The target was a DUF4911 domain-containing protein from Chryseobacterium.

Target sequence: MEKQNTGTPLEYSDSKYFVYFEVYPSEISKLKKIIQQIEGENTFMLEQEFGITCKINNQAIPEIVRELSAHNIAVYGVLSSSLLERSKNYSIDHLS

Starting nanobody, numbered sequentially along the chain: EVQLVESGGGLVQAGGSLRLSCVASGIGANVDYMAWYRQPPGNERDWVATIMLDYPMYADSVKGRFTVSRDNAKNTLYLQMNSLEPEDTATYYCWDMENEIWGQGTLVTVSS

Co-folded model of the target and the binder:
Amino acid sequence: MEKQNTGTPLEYSDSKYFVYFEVYPSEISKLKKIIQQIEGENTFMLEQEFGITCKINNQAIPEIVRELSAHNIAVYGVLSSSLLERSKNYSIDHLS
Amino acid sequence: EVQLVESGGGLVQAGGSLRLSCVASGIGANVDYMAWYRQPPGNERDWVATIMLDYPMYADSVKGRFTVSRDNAKNTLYLQMNSLEPEDTATYYCWDMENEIWGQGTLVTVSS
């Protein structure tokens, strides 16, 4: 049971995952502040050209997306390490 | 514990190519969540590329010229650098995101 919930929306543990949020370059400063507000100022963040990869709790993902929306910041994508691991079951290799 | 060793740097003419390697070793070593950075002489370390499993992301300055890839059987991360420019001159470092460790770096010098 516990391992089946790992990385899913049902996981409420303190585990953290790599999550990339894609926004316009002009919004990266606001994205950084929102991540820090929700997960703390010491949160790992890798600033990239079009976004930030951070190490955050899975439950922080919807909070960050909600806050970005409240600030009218367009989110072009969200990519999480937990979802990438689980997506291996969809055999993406035959589509590329 | 995990260690990272970069190699493949050197002197190359503008327009040339190099392939860098970063070998991860130690108990539990893998190259699943990795990044490449570079530090130009006298400057701060700049992000170049990130790879999460098979999903790469690139800085705009290298997009289309650099390709990151992984060989899990060899625990090796690669950076293929094509169409090199003098501005690419830097020490290149691999970064293990999970273990939060740097390699020692490999120097790339691009002459015009």

All structures were modeled, and the effects on binding are computed estimates that have not been tested experimentally.

The first variant, Y55F, removed the hydroxyl from a tyrosine in the binder's CDR2 that had no stable contact with the target. When the variant was assessed, the predicted effect was beneficial. Phe55 packed against target Leu79, which suggested that a wholly nonpolar ring settled more readily on this aliphatic surface than one bearing a hydroxyl in need of solvation. The Y55F variant became the working design.

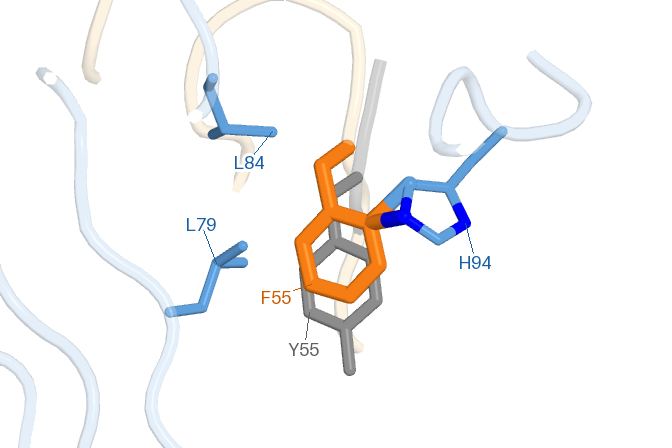
Y55F beside target Leu79, Leu84 and His94, with the old side chain in gray, the new one in orange and target residues in blue. The close-ups each come from a single predicted structure, whose polar contacts are dashed; the discussion ignores those that don't recur across predictions.

M57Q placed an amide at a CDR2 position where methionine had rested against target Tyr20. With this mutation in place, the nanobody was predicted to bind more loosely. Gln57 kept the Tyr20 contact and added packing and a hydrogen bond with target Gln48, but binder Trp47 lost contact with target Glu49, and binder Asp32 approached the similarly charged target Glu85. The new bond probably could not repay these changes and the cost of desolvating an amide. Met57 was retained.

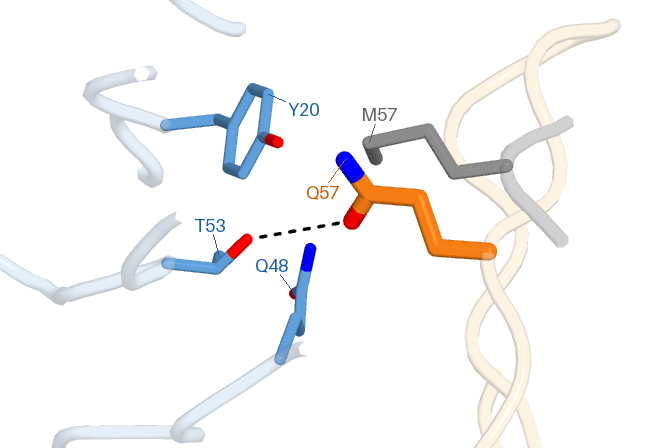
M57Q with target Tyr20, Gln48 and Thr53.

In CDR1, Y33N exchanged a tyrosine lying against target Phe18 and Ser81 for asparagine. The predicted consequence was greatly weakened binding. The complex could no longer be modeled with confidence, so no new contacts could be assigned. A short polar side chain presumably could not replace the broad aromatic surface of Tyr33, which was kept.

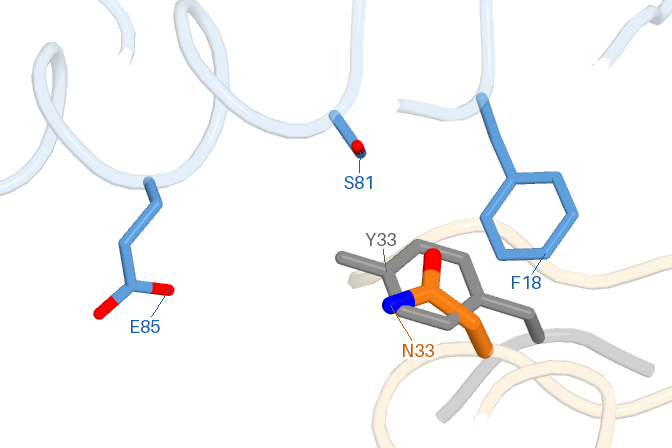
Y33N with target Phe18, Ser81 and Glu85.

M97L altered a CDR3 methionine that contacted a hydrophobic patch formed by target Phe18, Phe44 and Leu46. On my reading of the prediction, it made little difference to binding. Leu97 reached the same residues, suggesting that the patch accepted either of these similarly sized nonpolar side chains. The working design kept Met97.

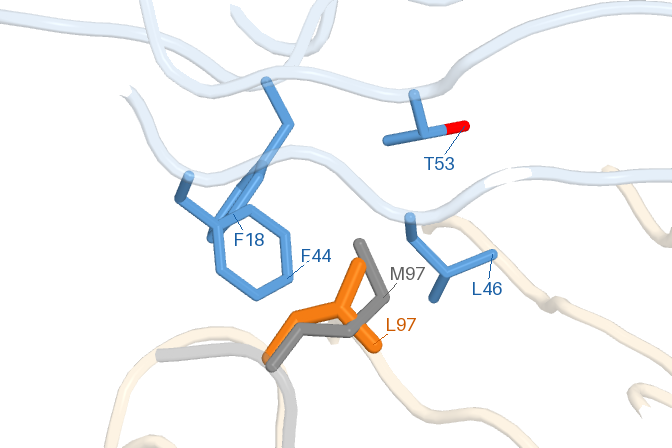
M97L among target Phe18, Phe44, Leu46 and Thr53.

N99E introduced a negative charge in CDR3, replacing an asparagine that made no persistent contact with the target. The mutation left the predicted interaction essentially undisturbed. Glu99 likewise found no partner, and its charge probably lay too far from the target to matter. It was not carried forward.

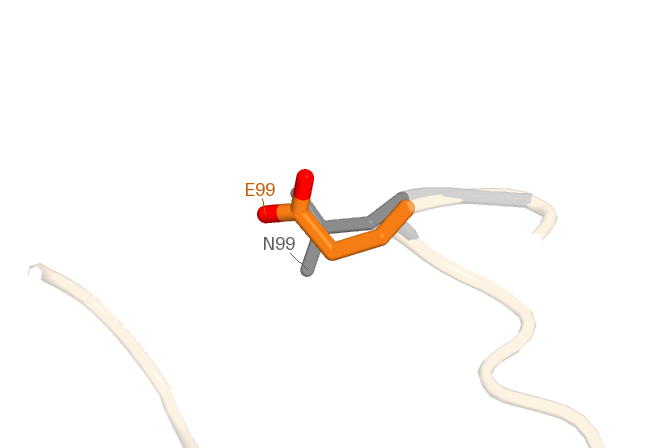
N99E, with no target residue near enough to be drawn.

L53N substituted a polar residue of similar size for a CDR2 leucine that lay against Leu84 and Glu85 on a target helix. The computed verdict on this variant was that it was detrimental. Asn53 formed a hydrogen bond with Glu85 but gave up the packing on both residues, while binder Tyr37 gained contact with target Leu46. Losing the nonpolar contact with Leu84 appeared to outweigh these gains, and Leu53 stayed.

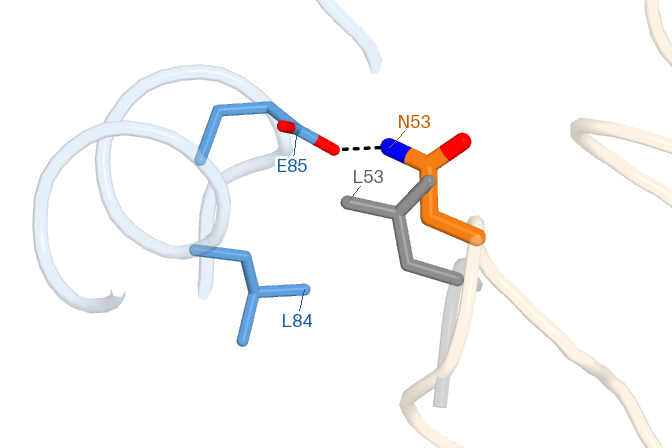
L53N beside target Leu84 and Glu85.

E98K reversed the charge of a CDR3 glutamate that packed against target Phe18. Once lysine was introduced, the nanobody was expected to hold the target more loosely. Lys98 only grazed Phe18, and binder Asp32 came close to target Glu85, pairing two negative charges. Poorer packing and this repulsion offered a plausible explanation, although the role of the charge reversal itself could not be separated from them. The mutation was discarded.

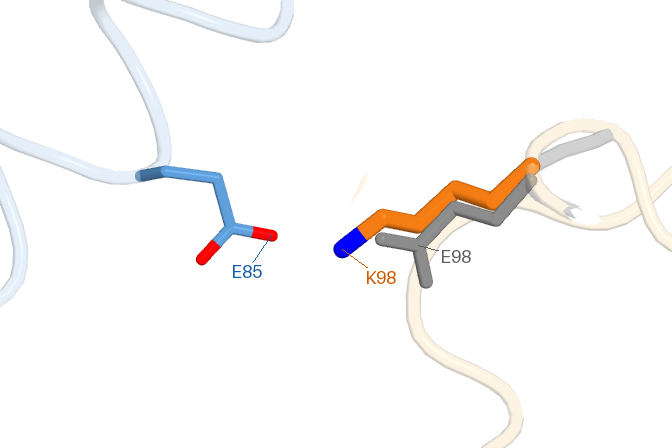
E98K with target Glu85, the previous binder superimposed on the new pose.

L53W placed tryptophan at the CDR2 position where leucine met target Leu84 and Glu85. Its modeled consequence was a severe weakening of binding. No reliable arrangement of the complex emerged, leaving the cause uncertain, but the indole ring may have been too bulky for the space beside the target helix. The working design was unchanged.

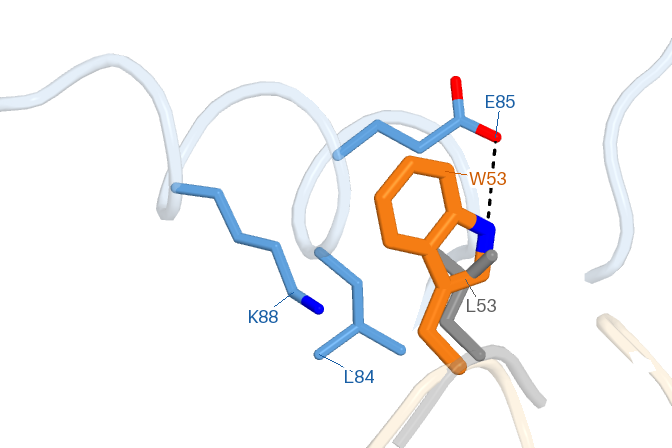
L53W with target Leu84, Glu85 and Lys88.

T50A shortened a CDR2 threonine that was hydrogen-bonded to target Gln48. I read the prediction as a large loss for binding. The nanobody could not be placed confidently on the target. Because an alanine side chain cannot form a hydrogen bond, the link to Gln48 was probably an important anchor, though the lost volume may also have mattered. Binder Thr50 was retained.

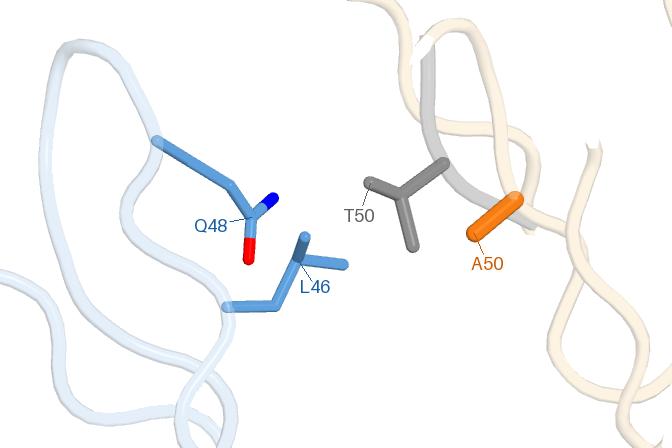
T50A with target Leu46 and Gln48.

F55K replaced the CDR2 phenylalanine, then resting on target Leu79, with lysine. Owing to this mutation, the predicted interaction was undermined. The lysine lay against target Leu84 instead, and binder Tyr37 picked up contact with target Leu46. Its methylene groups could supply some packing, but a charged tip probably suited this pair of target leucines poorly. Phe55 remained in the working design.

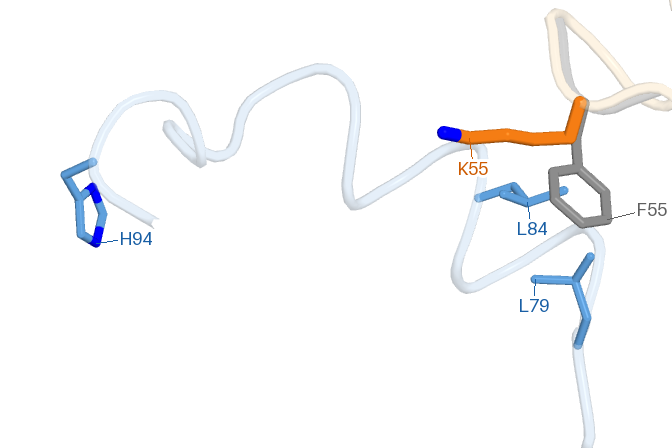
F55K beside target Leu79, Leu84 and His94.

A59K put a long, positively charged side chain in place of a CDR2 alanine that only brushed target Glu49. Assessment of the variant indicated a beneficial effect on predicted binding. Lys59 also made only marginal contact with Glu49, and binder Asp60 ceased to pack against that residue. The contacts did not clearly explain the gain. No salt bridge appeared, although the added positive charge may have eased repulsion between Asp60 and Glu49. The working design became Y55F+A59K.

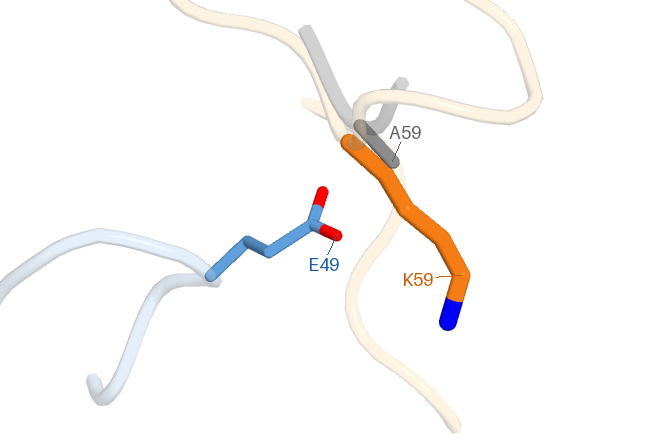
A59K with target Glu49.

E100Q neutralized a CDR3 glutamate that lay against target Phe44. With glutamine in its place, the nanobody was predicted to bind much as before. Gln100 maintained the Phe44 contact, suggesting that in this working design the shape of the side chain mattered more than its charge. Glu100 was kept.

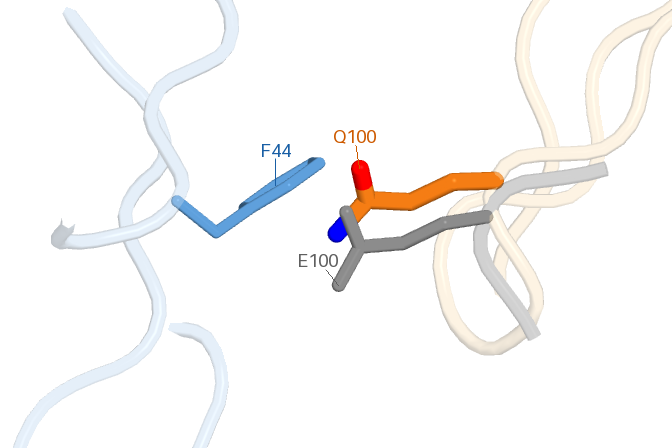
E100Q beside target Phe44.

Y33N was next examined in the Y55F+A59K background, where binder Tyr33 contacted target Phe18 and Ser81 and also formed a hydrogen bond with target Glu85. The consequence was weakened binding in the model. This time the contacts could be examined: Asn33 still touched Phe18, as binder Met52 now did, but the links to Ser81 and Glu85 were gone. Asparagine seemed too short to span the target's strand and helix as tyrosine had, and the mutation was again set aside.

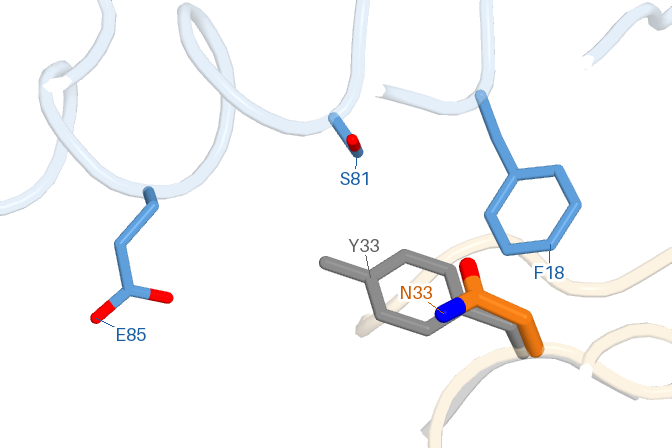
Y33N in the Y55F+A59K background, with target Phe18, Ser81 and Glu85.

W95I exchanged a CDR3 tryptophan that packed against target Phe44 for the smaller, branched isoleucine. As I interpreted the prediction, this was a gain for binding. Ile95 scarcely reached Phe44, but contacts shifted around it. The binder's framework Tyr37 now packed against target Leu46 and hydrogen-bonded to the backbone of target Glu47. Binder Asp60 regained its packing with target Glu49, while binder Trp47 lost contact with Leu46. Removing the bulky indole may have let the neighboring surfaces fit together better. The working design became Y55F+A59K+W95I.

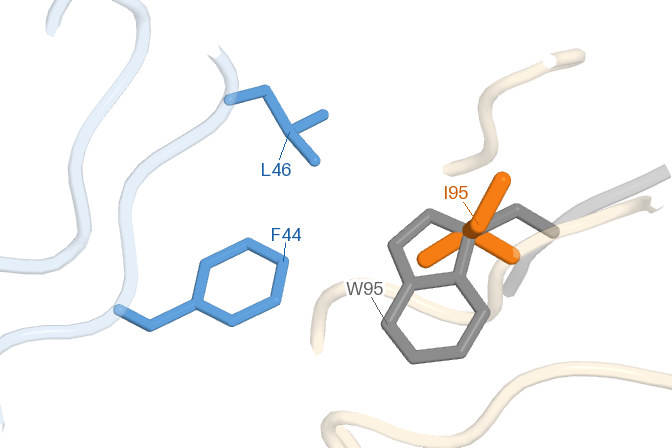
W95I with target Phe44 and Leu46.

E98I introduced a nonpolar side chain at a CDR3 position where glutamate contacted target Phe18 and made a backbone hydrogen bond to target Lys55. The computed interaction was largely undisturbed by the change. Ile98 preserved both contacts, as a backbone bond requires no particular side chain. Taken with E98K, this suggested that packing on Phe18 mattered more here than a negative charge. Glu98 was retained.

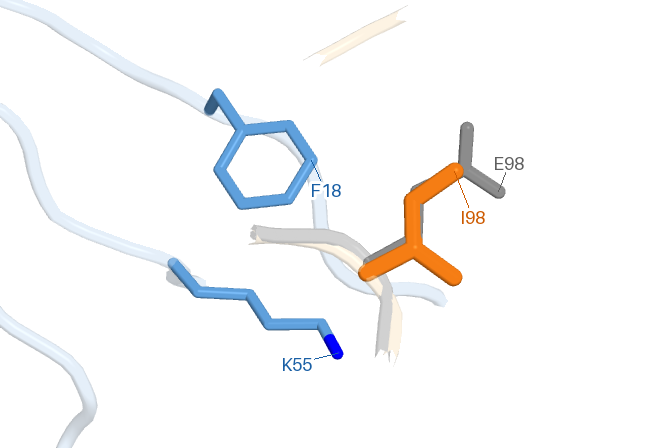
E98I with target Phe18 and Lys55.

F55L replaced the CDR2 phenylalanine, which by now rested on target Leu84, with leucine. The variant was judged inconsequential for predicted binding. Leu55 packed against target Leu79, the other leucine of the same patch. Alongside the results for tyrosine and lysine, this implied that the position favored a fully nonpolar side chain, whether aromatic or aliphatic. The working design kept Phe55.

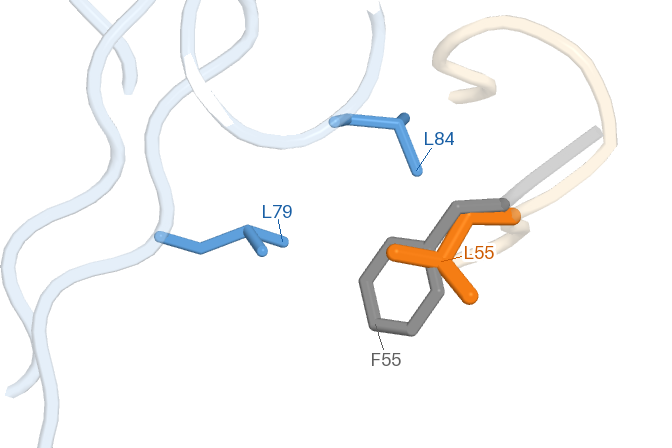
F55L beside target Leu79 and Leu84.

I95M placed a longer, flexible side chain in CDR3, where isoleucine made only slight contact with target Phe44. Once methionine was substituted, the nanobody was expected to bind about as well as before. Met95 packed against target Phe44 and Leu46, and binder Trp47 recovered its Leu46 contact. In exchange, the binder lost the hydrogen bonds from Tyr37 to target Glu47 and from Glu98 to target Lys55, along with the packing of Asp60 on target Glu49. The gains and losses apparently canceled, and Ile95 stayed.

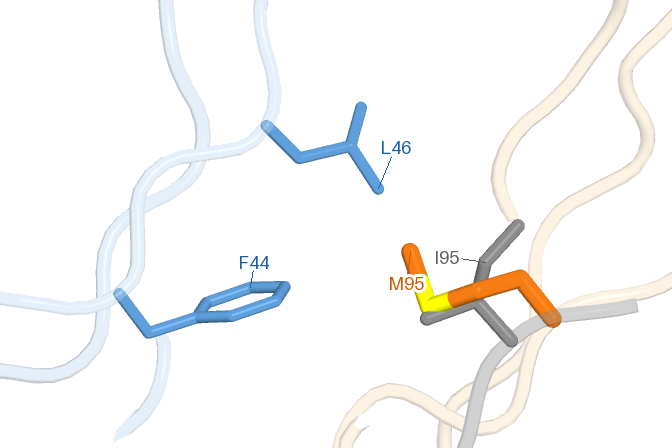
I95M with target Phe44 and Leu46.

E100L removed the carboxylate from a CDR3 glutamate that contacted target Phe44 and, in this working design, formed a salt bridge with target Lys55. In my reading, the prediction amounted to a loss for binding. Leu100 still lay against Phe44, but the salt bridge disappeared, as did the backbone hydrogen bond from binder Glu98 to the same lysine. These polar losses probably explained the contrast with E100Q, which was tested when there was no salt bridge to break. Glu100 was retained.

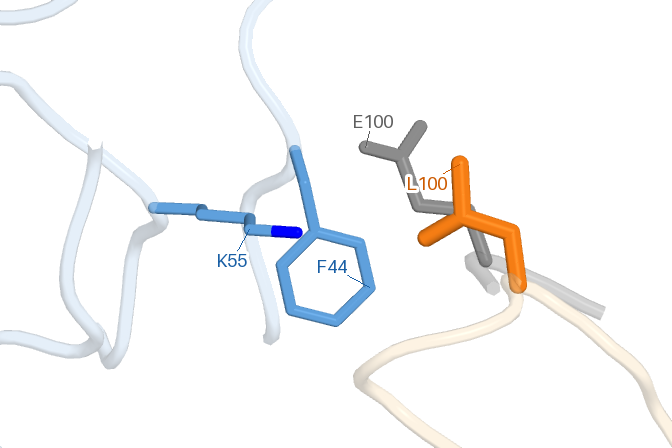
E100L with target Phe44 and Lys55.

L53N was also examined in the Y55F+A59K+W95I background, where the CDR2 leucine packed only against target Glu85. The predicted consequence was preserved binding. Asn53 hydrogen-bonded to Glu85, while binder Tyr33 lost its own bond to that residue. With binder Phe55 now covering target Leu84, Leu53 had no contact there to lose, which may explain why a previously detrimental mutation had become neutral. It was not adopted.

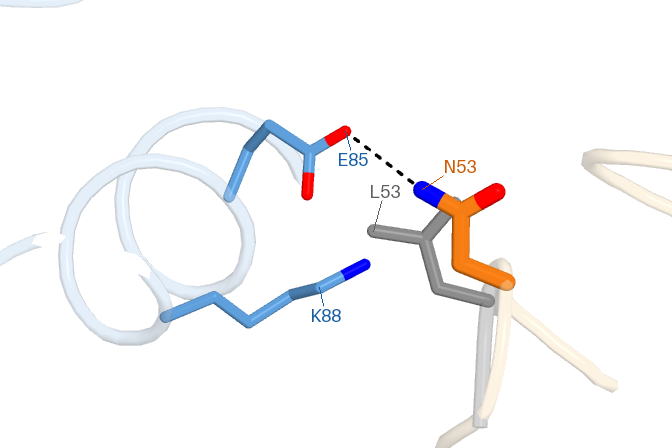
L53N in the Y55F+A59K+W95I background, with target Glu85 and Lys88.

The best design overall was Y55F+A59K+W95I, which had a confidently modeled interface and was predicted to bind far better than the starting nanobody.

Final sequence: EVQLVESGGGLVQAGGSLRLSCVASGIGANVDYMAWYRQPPGNERDWVATIMLDFPMYKDSVKGRFTVSRDNAKNTLYLQMNSLEPEDTATYYCIDMENEIWGQGTLVTVSS

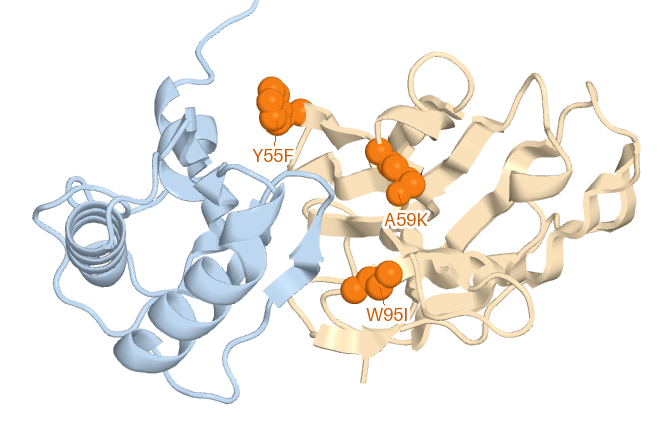
The whole final complex, with the target in pale blue, the binder in pale orange and the side chains that differ from the start as orange spheres.

Taken together, the predictions favored a binder that covered two hydrophobic regions of the target. At target Phe18, Phe44 and Leu46, they favored tyrosine at binder position 33, methionine or leucine at 97, and a residue at 98 that maintained packing on Phe18, as glutamate and isoleucine did. A medium-sized nonpolar residue at 95 was preferred to tryptophan. At target Leu79 and Leu84, they favored phenylalanine or leucine at binder position 55, alongside the unvaried Met52. Nearby, binder position 57 was better served by methionine than glutamine against target Tyr20.

The favored polar contacts were the hydrogen bond from binder Thr50 to target Gln48 and, once it had formed, the salt bridge from binder Glu100 to target Lys55. Lysine was also preferred to alanine at binder position 59, near target Glu49. The predictions argued against shortening binder Tyr33 or Thr50, placing tryptophan at 53, or introducing lysine at 55 or 98. They also disfavored polar replacements for residues engaged in hydrophobic packing, even when a hydrogen bond was gained: asparagine at 53 was tolerated only once that position no longer packed against target Leu84.